# Mutations in a minibinder against a tyrosine-type recombinase/integrase

The target was a tyrosine-type recombinase/integrase from Enterobacteriaceae.

Target sequence: EKKEAQAENSGAYTFETIAREWHASNKRWSEDHRSRVLRYLELYIFPHIGSSDIRQLKTSHLLAPIKKVDASGKHDVAQRLQQRVTAIMRYAVQNDYIDSNPASDMAGALSTTKARHSPALPSSRYPE

Starting binder sequence: QSYAIVLVRHGKRWETARVEDLSRVEREVRRLARKVAGPAADLEEISRRVREARRRRRRRRRHALRFKGGIEVIIFRKRRRQ

A model of the two together, with the target as the first chain:
């Protein structure tokens, strides 16, 4: 019962609503770039977290759909999505929609490859 | 020194606009409502409720209004950065 109510009752603060606000606030993009940014969010992010209340999203919630895209082999797309979701959450902090930023360093938090110990050799096979 | 972002939703259809002049917010809401809902949008009722909400709660930076037929209007007032 709370699942459909959360989507309808929190429409003003869903991730999708705030992402669309963020997207509308960017007036320097070319029209093609603006359309592509939104389309990628619509395809890969909104189906998973778009209806979620942005004030309750945690880092793991933000990363899950991105990791799914990355696991499908679309590594460049996953990287772009990470950058856009991070920007959306930063926008939310900047506008006081959320107090703490679960993605304040999401690029660093998403980079689990930093769990390396001694880097004595070039780590081309260490992309995780 | 303020601007607005207006979002209008009907079902899966979304329209947004950045509105630089706050006096034009109502006009933009009407335009977007017609785009997402066509003749189903009761534009006069939407205009009336937008005016009423903004008059009664001038300090609010965010207004969310729901209408019959599943139309939702959200108005975000933002300060420009210098």
């Amino acid at each position: 019962e709370k699942k459909e109510a959360q989507a309808e009752n929190s429409g003003a603060y869903t991730f999708e609503t705030i992402a669309r606000e963020w997207h509308a606030s960017n007036k320097r993009w070319s029209e093609d770039h603006r359309s592509r940014v939104l389309r990628y969010l619509e395809l890969y992010i909104f189906p998973h977290i778009g209806s979620s209340d942005i004030r309750q999203l945690k880092t793991s919630h933000l990363l899950a759909p991105i990791k799914k895209v990355d696991a499908s082999g679309k590594h460049d797309v996953a990287q772009r999505l990470q950058q856009r979701v991070t920007a959306i959450m930063r926008y939310a902090v900047q506008n006081d929609y959320i107090d703490s930023n679960p993605a304040s360093d999401m690029a660093g938090a998403l980079s689990t490859t930093k769990a390396r110990h001694s880097p004595a050799l070039p780590s081309s096979r260490y992309p995780e | 020194q303020s601007y607005a972002i207006v979002l209008v939703r009907h079902g899966k259809r979304w329209e947004t606009a950045r509105v630089e002049d706050l006096s034009r917010v109502e006009r933009e809401v009407r335009r977007l409502a017609r785009k997402v809902a066509g003749p189903a949008a009761d534009l006069e009722e939407i205009s009336r409720r937008v005016r009423e909400a903004r008059r009664r709660r001038r300090r609010r930076r965010r207004h969310a209004l729901r209408f019959k037929g599943g139309i939702e209007v959200i108005i975000f007032r933002k300060r420009r950065r210098q």

Nothing was measured in a laboratory: all structures and effects described here were computed.

## Step 1: F76Y

Binder Phe76, on strand 4, packed against target Glu21. Changing it to tyrosine was predicted to be harmful, and the starting design remained the template, the best design so far. Tyr76 still met Glu21, but binder Leu7 lost target Thr17. The added hydroxyl may have been difficult to accommodate.

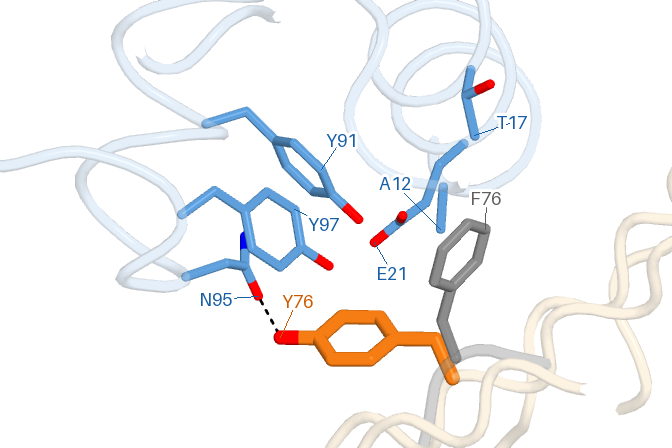
F76Y near target Thr17, Glu21 and Tyr97, with the old side chain gray, the new one orange and target residues blue. These views use one predicted model apiece and draw its polar contacts as dashes; the text follows the consensus of the predictions, so the two can differ.

## Step 2: R81F

Arg81, in a binder loop, had no steady target contact. Phenylalanine there was predicted to be harmless but brought no gain, so it was not kept. It also lacked steady contact, which probably explains the indifference.

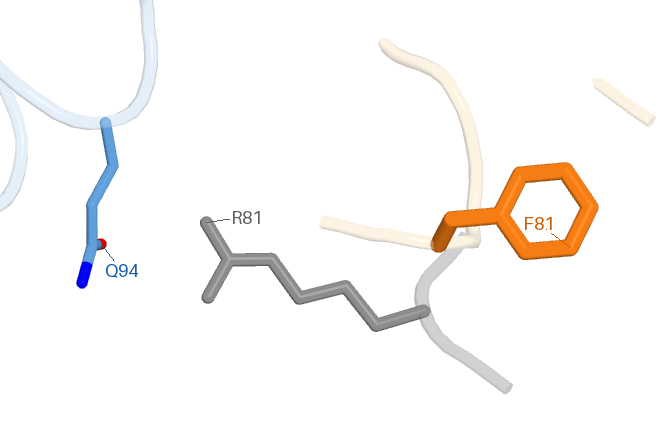
R81F with target Gln94.

## Step 3: L7Y and R66Y

Binder Leu7, on strand 1, packed against target Thr17 and Arg20, while Arg66, on strand 3, grazed target Ser10 and Gly11. With both changed to tyrosine, the modelled interface deteriorated sharply. No reliable pose emerged. A ring may have been too bulky at position 7, but neither mutation was tested alone.

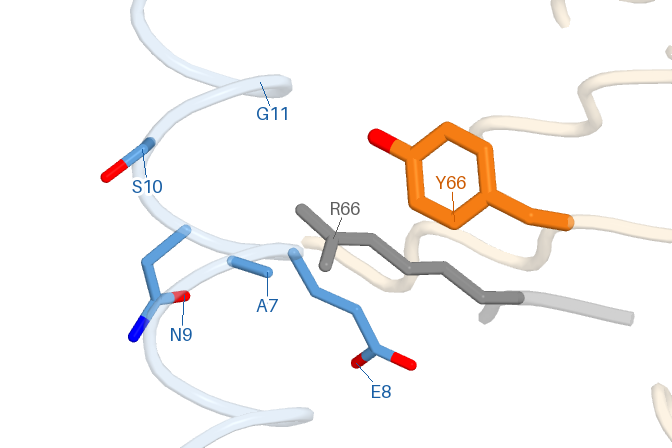
R66Y with target Ala7 through Gly11.

## Step 4: W14Y and R62S

Binder Trp14, on strand 2, hydrogen-bonded to target Glu16 and packed against Glu16, Thr17 and Arg20. Binder Arg62, on strand 3, lay against target Ala12, Tyr13 and Tyr97, formed a salt bridge with Glu21, and hydrogen-bonded to Tyr97 and the Ala12 backbone. The double mutant was predicted to bind far more weakly. It could not be placed with confidence, perhaps because two smaller side chains left too much surface uncovered.

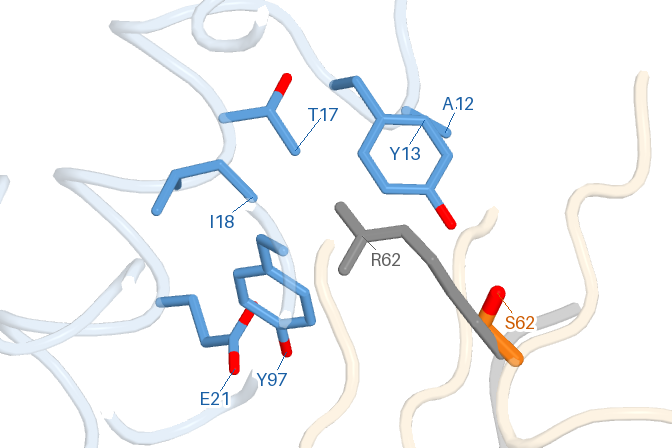
R62S, overlaid on the template's pose, with target Ala12, Tyr13, Glu21 and Tyr97.

## Step 5: L7N and R54L

Asparagine replaced binder Leu7, the partner of target Thr17 and Arg20, and leucine replaced Arg54, on helix 2 without steady target contact. Together they were predicted to diminish binding greatly. The pose became uncertain. Lost nonpolar packing at position 7 was the likelier cause, though an effect of R54L on the fold could not be excluded.

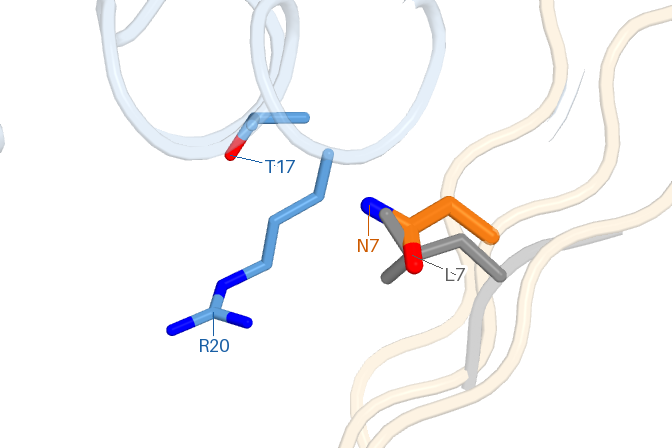
L7N with target Thr17 and Arg20.

## Step 6: R18K

Binder Arg18, on strand 2, rested against target Lys27 despite their shared positive charge. The variant with lysine was predicted to bind more weakly. Lys18 only brushed target Ala24 and Ser25, and binder Leu7 lost target Thr17. Lysine apparently gave up packing while retaining the unfavorable charge.

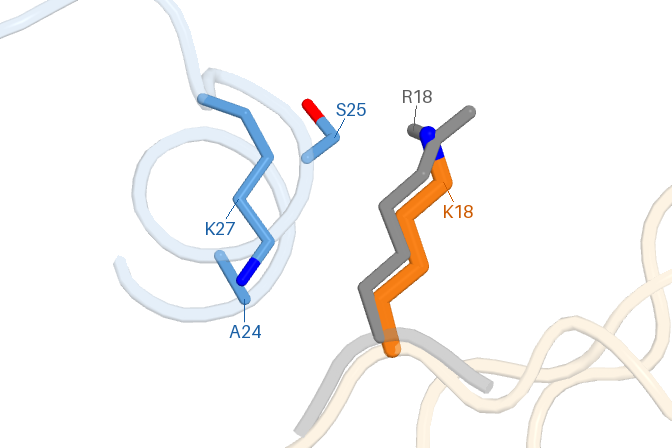
R18K with target Ala24, Ser25 and Lys27.

## Step 7: I5T

Binder Ile5, on strand 1, packed against target Glu21 and Ser25. Threonine was predicted to be very harmful, leaving no dependable pose. Both side chains are beta-branched and suit a strand, so the loss probably reflected threonine's smaller size and greater polarity.

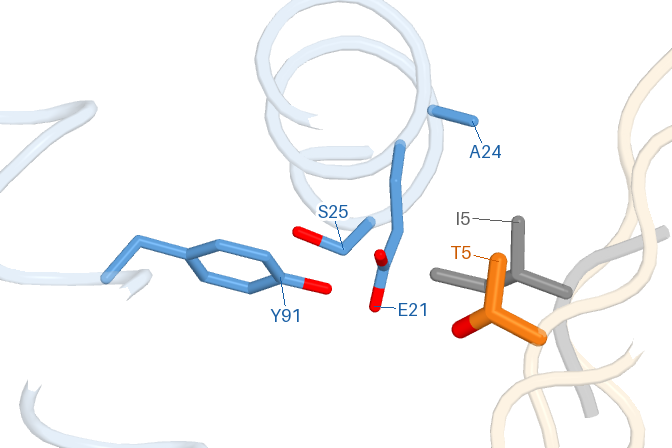
I5T with target Glu21, Ala24, Ser25 and Tyr91.

## Step 8: E20K and I74L

Glu20, in a binder loop, formed a salt bridge with target Lys27, and binder Ile74, on strand 4, packed against target Ala12. With lysine and leucine in their places, the modelled interface improved, and this variant became the template. Leu74 kept the Ala12 contact, but Lys20 had no steady partner. Binder Leu7 also lost target Thr17, and binder Arg62 stopped packing on target Ala12. These contacts did not explain the gain.

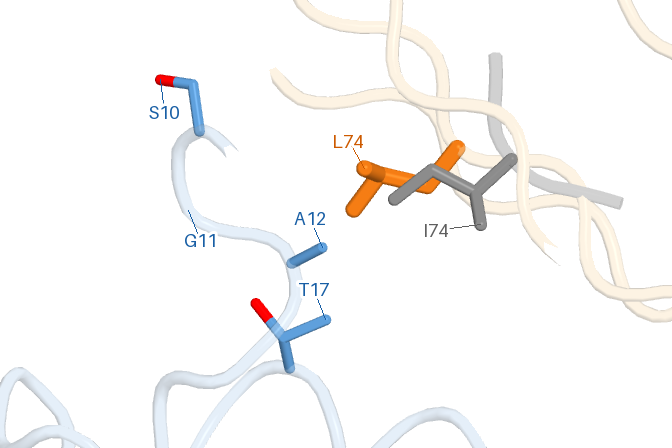
I74L with target Ser10, Gly11, Ala12 and Thr17.

## Step 9: R18F and K20E

Phenylalanine replaced binder Arg18, which lay against target Lys27, and the unpartnered Lys20 reverted to glutamate. The pair was predicted to boost binding and joined Leu74 in the template. Phe18 packed against target Ser25 and Lys27, and Glu20 regained its salt bridge, although binder Ile5 lost a contact with target Ala24. Exchanging two positive charges for a ring and an acid plausibly suited Lys27, but their separate contributions were unknown.

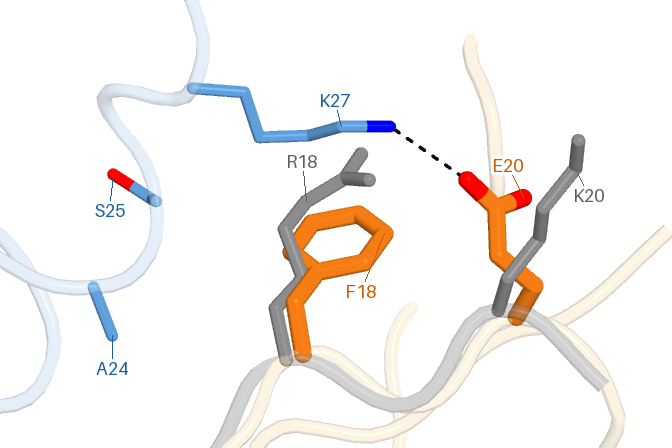
R18F and K20E with target Ala24, Ser25 and Lys27.

## Step 10: E20M and R66M

Methionine replaced both binder Glu20, paired with target Lys27, and binder Arg66, which skimmed target Glu8 and Gly11. Binding was predicted to weaken. Neither methionine made steady contact. Losing the salt bridge may have contributed, although step 8 had improved without it.

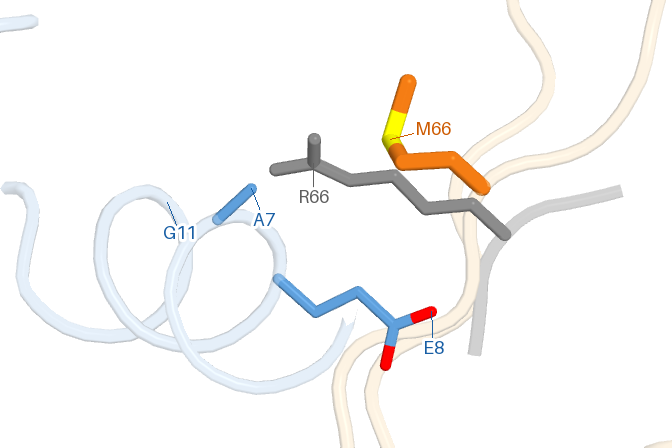
R66M with target Ala7, Glu8 and Gly11.

## Step 11: L7N and L74I

Binder Leu7, now packing on target Arg20, became asparagine, and Leu74, against target Ala12, returned to isoleucine. The modelled interface deteriorated severely and no clear pose remained. Since the starting design had accommodated Ile74, suspicion again fell mainly on the polar Asn7.

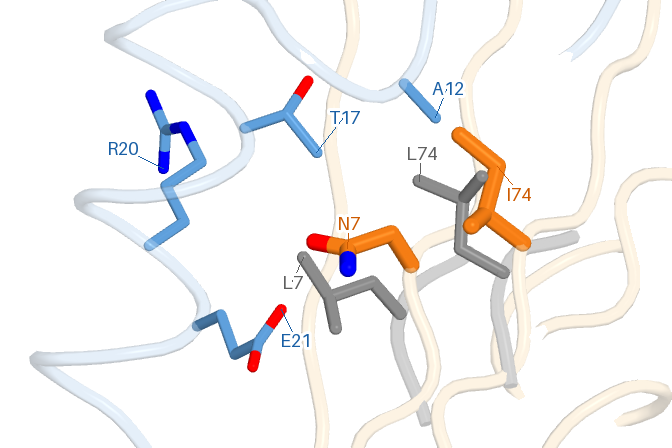
L7N and L74I with target Ala12, Thr17, Arg20 and Glu21.

## Step 12: I5S and W14Y

These mutations altered binder Ile5, against target Glu21 and Ser25, and binder Trp14, against target Glu16, Thr17 and Arg20. Much weaker binding was predicted, with no trustworthy pose. Given step 7, a small polar residue at position 5 may have sufficed, leaving the effect of Tyr14 unresolved.

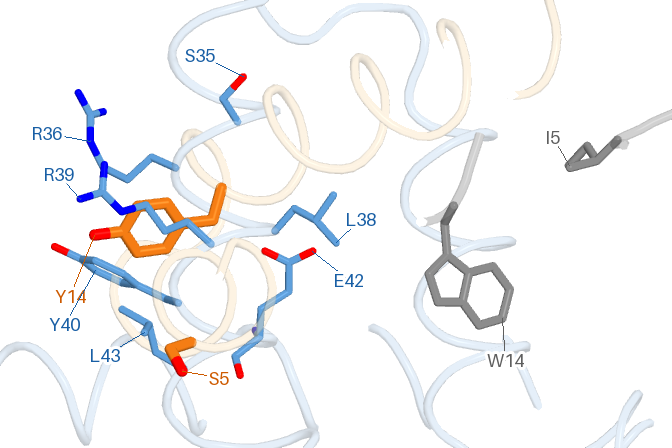
I5S and W14Y, overlaid on the template's pose, with target Ser35, Arg36, Arg39 and Tyr40.

## Step 13: I5E and R62W

Glutamate replaced binder Ile5, beside target Glu21 and Ser25. Tryptophan replaced binder Arg62, which engaged target Ala12, Tyr13, Glu21 and Tyr97. The combination was predicted to be highly harmful, and the binder's placement was uncertain. Glu5 may have been repelled by target Glu21, and Trp62 may have crowded its neighbors.

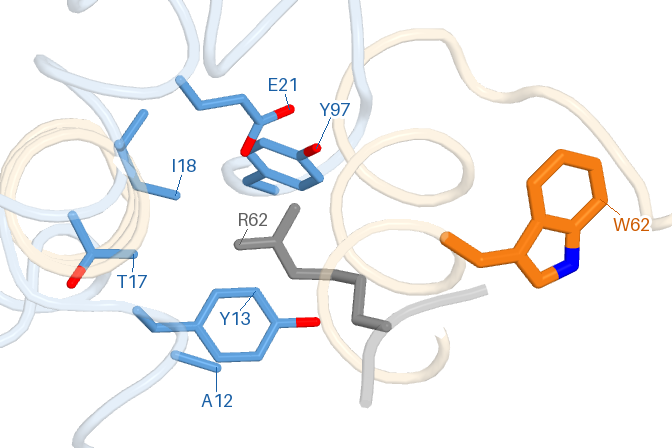
R62W, overlaid on the template's pose, with target Ala12, Tyr13, Glu21 and Tyr97.

## Step 14: I5K and E20K

Lysines replaced binder Ile5, on target Glu21 and Ser25, and binder Glu20, opposite target Lys27. They were predicted to diminish binding drastically, and no convincing pose was found. Lys20 had been tolerated in step 8, so position 5 probably needed nonpolar packing more than a charge complementary to Glu21.

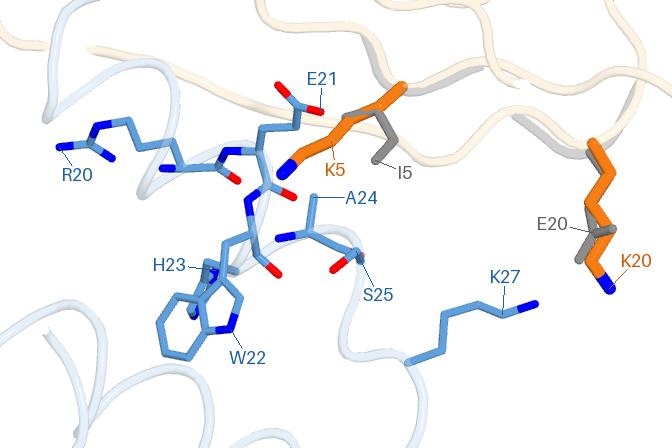
I5K and E20K, overlaid on the template's pose, with target Glu21, Ser25 and Lys27.

## Step 15: E20M and F76Y

Binder Glu20 was paired with target Lys27, and binder Phe76 now packed against target Thr17 and Glu21. The double mutant was predicted to bind much more weakly. Met20 scarcely reached Lys27, and Tyr76 retained only Glu21. The cost of the hydroxyl suggested by step 1 may have compounded the loss of the salt bridge.

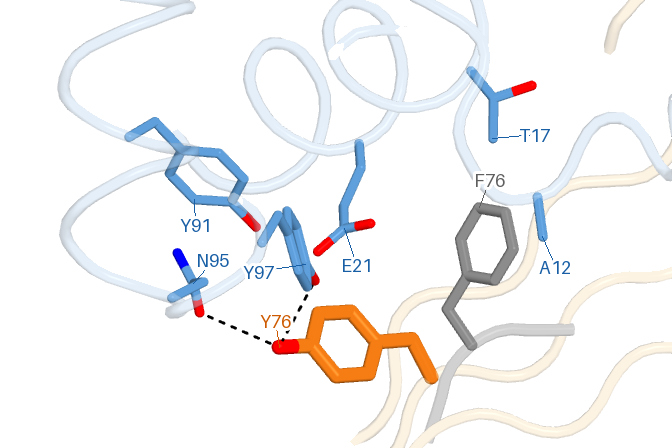
F76Y with target Thr17, Glu21 and Tyr97.

## Step 16: K78T and R81N

Binder Lys78, on strand 4, formed a salt bridge with target Glu21 and hydrogen bonds with Tyr91, Asn95 and Tyr97. Binder Arg81 grazed target Gln94. With threonine and asparagine, the modelled interface deteriorated greatly. Neither held a steady contact, and the binder shifted. Threonine was probably too short to reach the lysine's partners, though it was not tested alone.

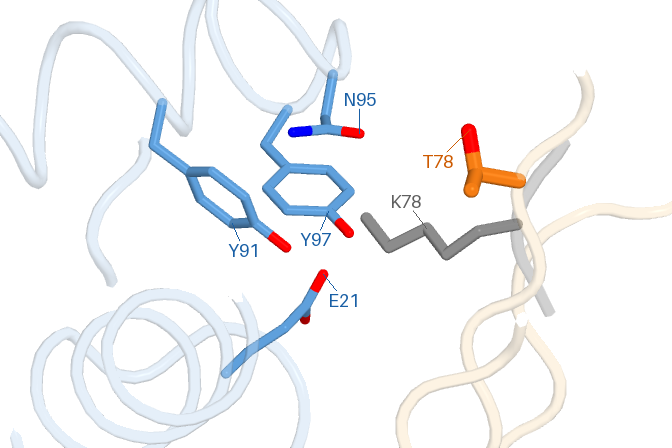
K78T with target Glu21, Tyr91, Asn95 and Tyr97.

## Step 17: E72R and F76Y

Arginine replaced binder Glu72, on strand 4 without steady target contact, and tyrosine replaced Phe76, against target Thr17 and Glu21. The pair was predicted to be strongly harmful and gave no reliable pose. Tyr76 was already suspect, but the charge reversal may have added to the damage.

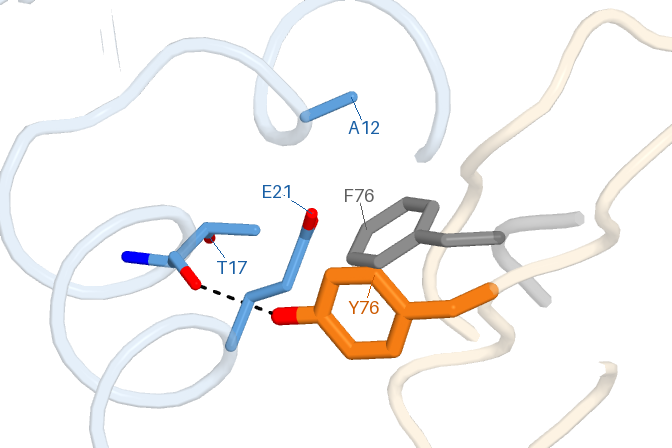
F76Y with target Ala12, Thr17 and Glu21.

## Step 18: K78F and R81H

Phenylalanine replaced binder Lys78, bonded to target Glu21, Tyr91, Asn95 and Tyr97, and histidine replaced Arg81, near target Gln94. Predicted binding diminished, though less than in step 16. Phe78 packed against Glu21, while His81 made no steady contact. The ring probably preserved some packing but could not replace the amine's polar bonds.

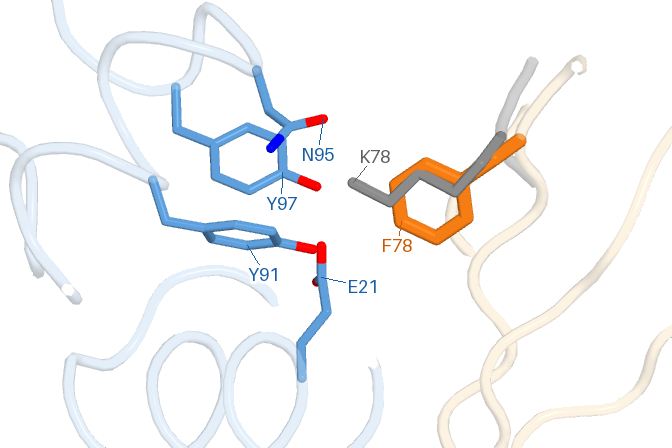
K78F with target Glu21, Tyr91, Asn95 and Tyr97.

## Step 19: R62L

Binder Arg62 packed against target Tyr13 and Tyr97, paired with Glu21, and hydrogen-bonded to Tyr97 and the Ala12 backbone. The leucine variant was predicted to bind more tightly and became the template. Leu62 kept only the Tyr13 packing, and binder Lys78 lost its bond to target Tyr91. However, binder Leu7 regained target Thr17, binder Phe76 reached target Ile18, and binder Arg61 hydrogen-bonded to the backbone of target Asn95. A compact nonpolar side chain may have let the surrounding sheet settle closer.

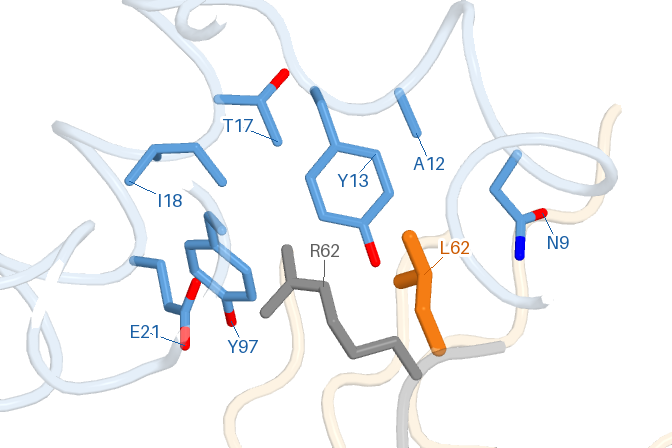
R62L with target Ala12, Tyr13, Ile18, Glu21 and Tyr97.

## The final design

The best design carried R18F, R62L and I74L. Its modelled interface was confident, and it was predicted to bind far more tightly than the starting design.

Final binder sequence: QSYAIVLVRHGKRWETAFVEDLSRVEREVRRLARKVAGPAADLEEISRRVREARRRRRRRRLHALRFKGGIEVLIFRKRRRQ

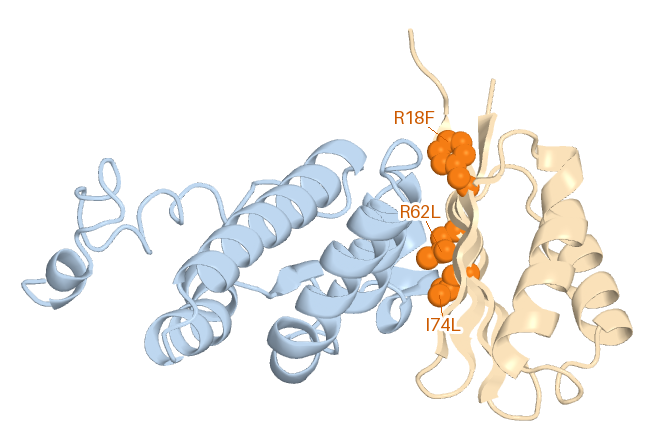
The final complex, with the target pale blue, the binder pale orange and side chains that differ from the start as orange spheres.

## What the predictions favored

The predictions favored nonpolar binder side chains along the target helix bearing Thr17, Arg20, Glu21 and Ser25. Binder Ile5, Leu7 and Phe76 supplied this packing, together with Trp14, which also hydrogen-bonded to target Glu16. The evidence for Leu7 and Trp14 came only from paired mutations. Against target Tyr13, leucine at binder position 62 was preferred to arginine, despite forming no polar bonds. Leu74 arrived in a favorable pair but had no steady contact in the final model.

Polar residues were favored where they had specific partners. Binder Lys78 offered a long, positive side chain to target Glu21, Asn95 and Tyr97, and binder Arg61 reached the Asn95 backbone. Near target Lys27, the preferred combination was an aromatic ring at binder position 18 and an acid at position 20, although that acid was not indispensable.

The predictions argued against polar or charged residues at binder position 5, lysine at 18 and tyrosine at 76. With less certainty, they also disfavored asparagine or tyrosine at 7, tyrosine at 14 and the removal of Lys78.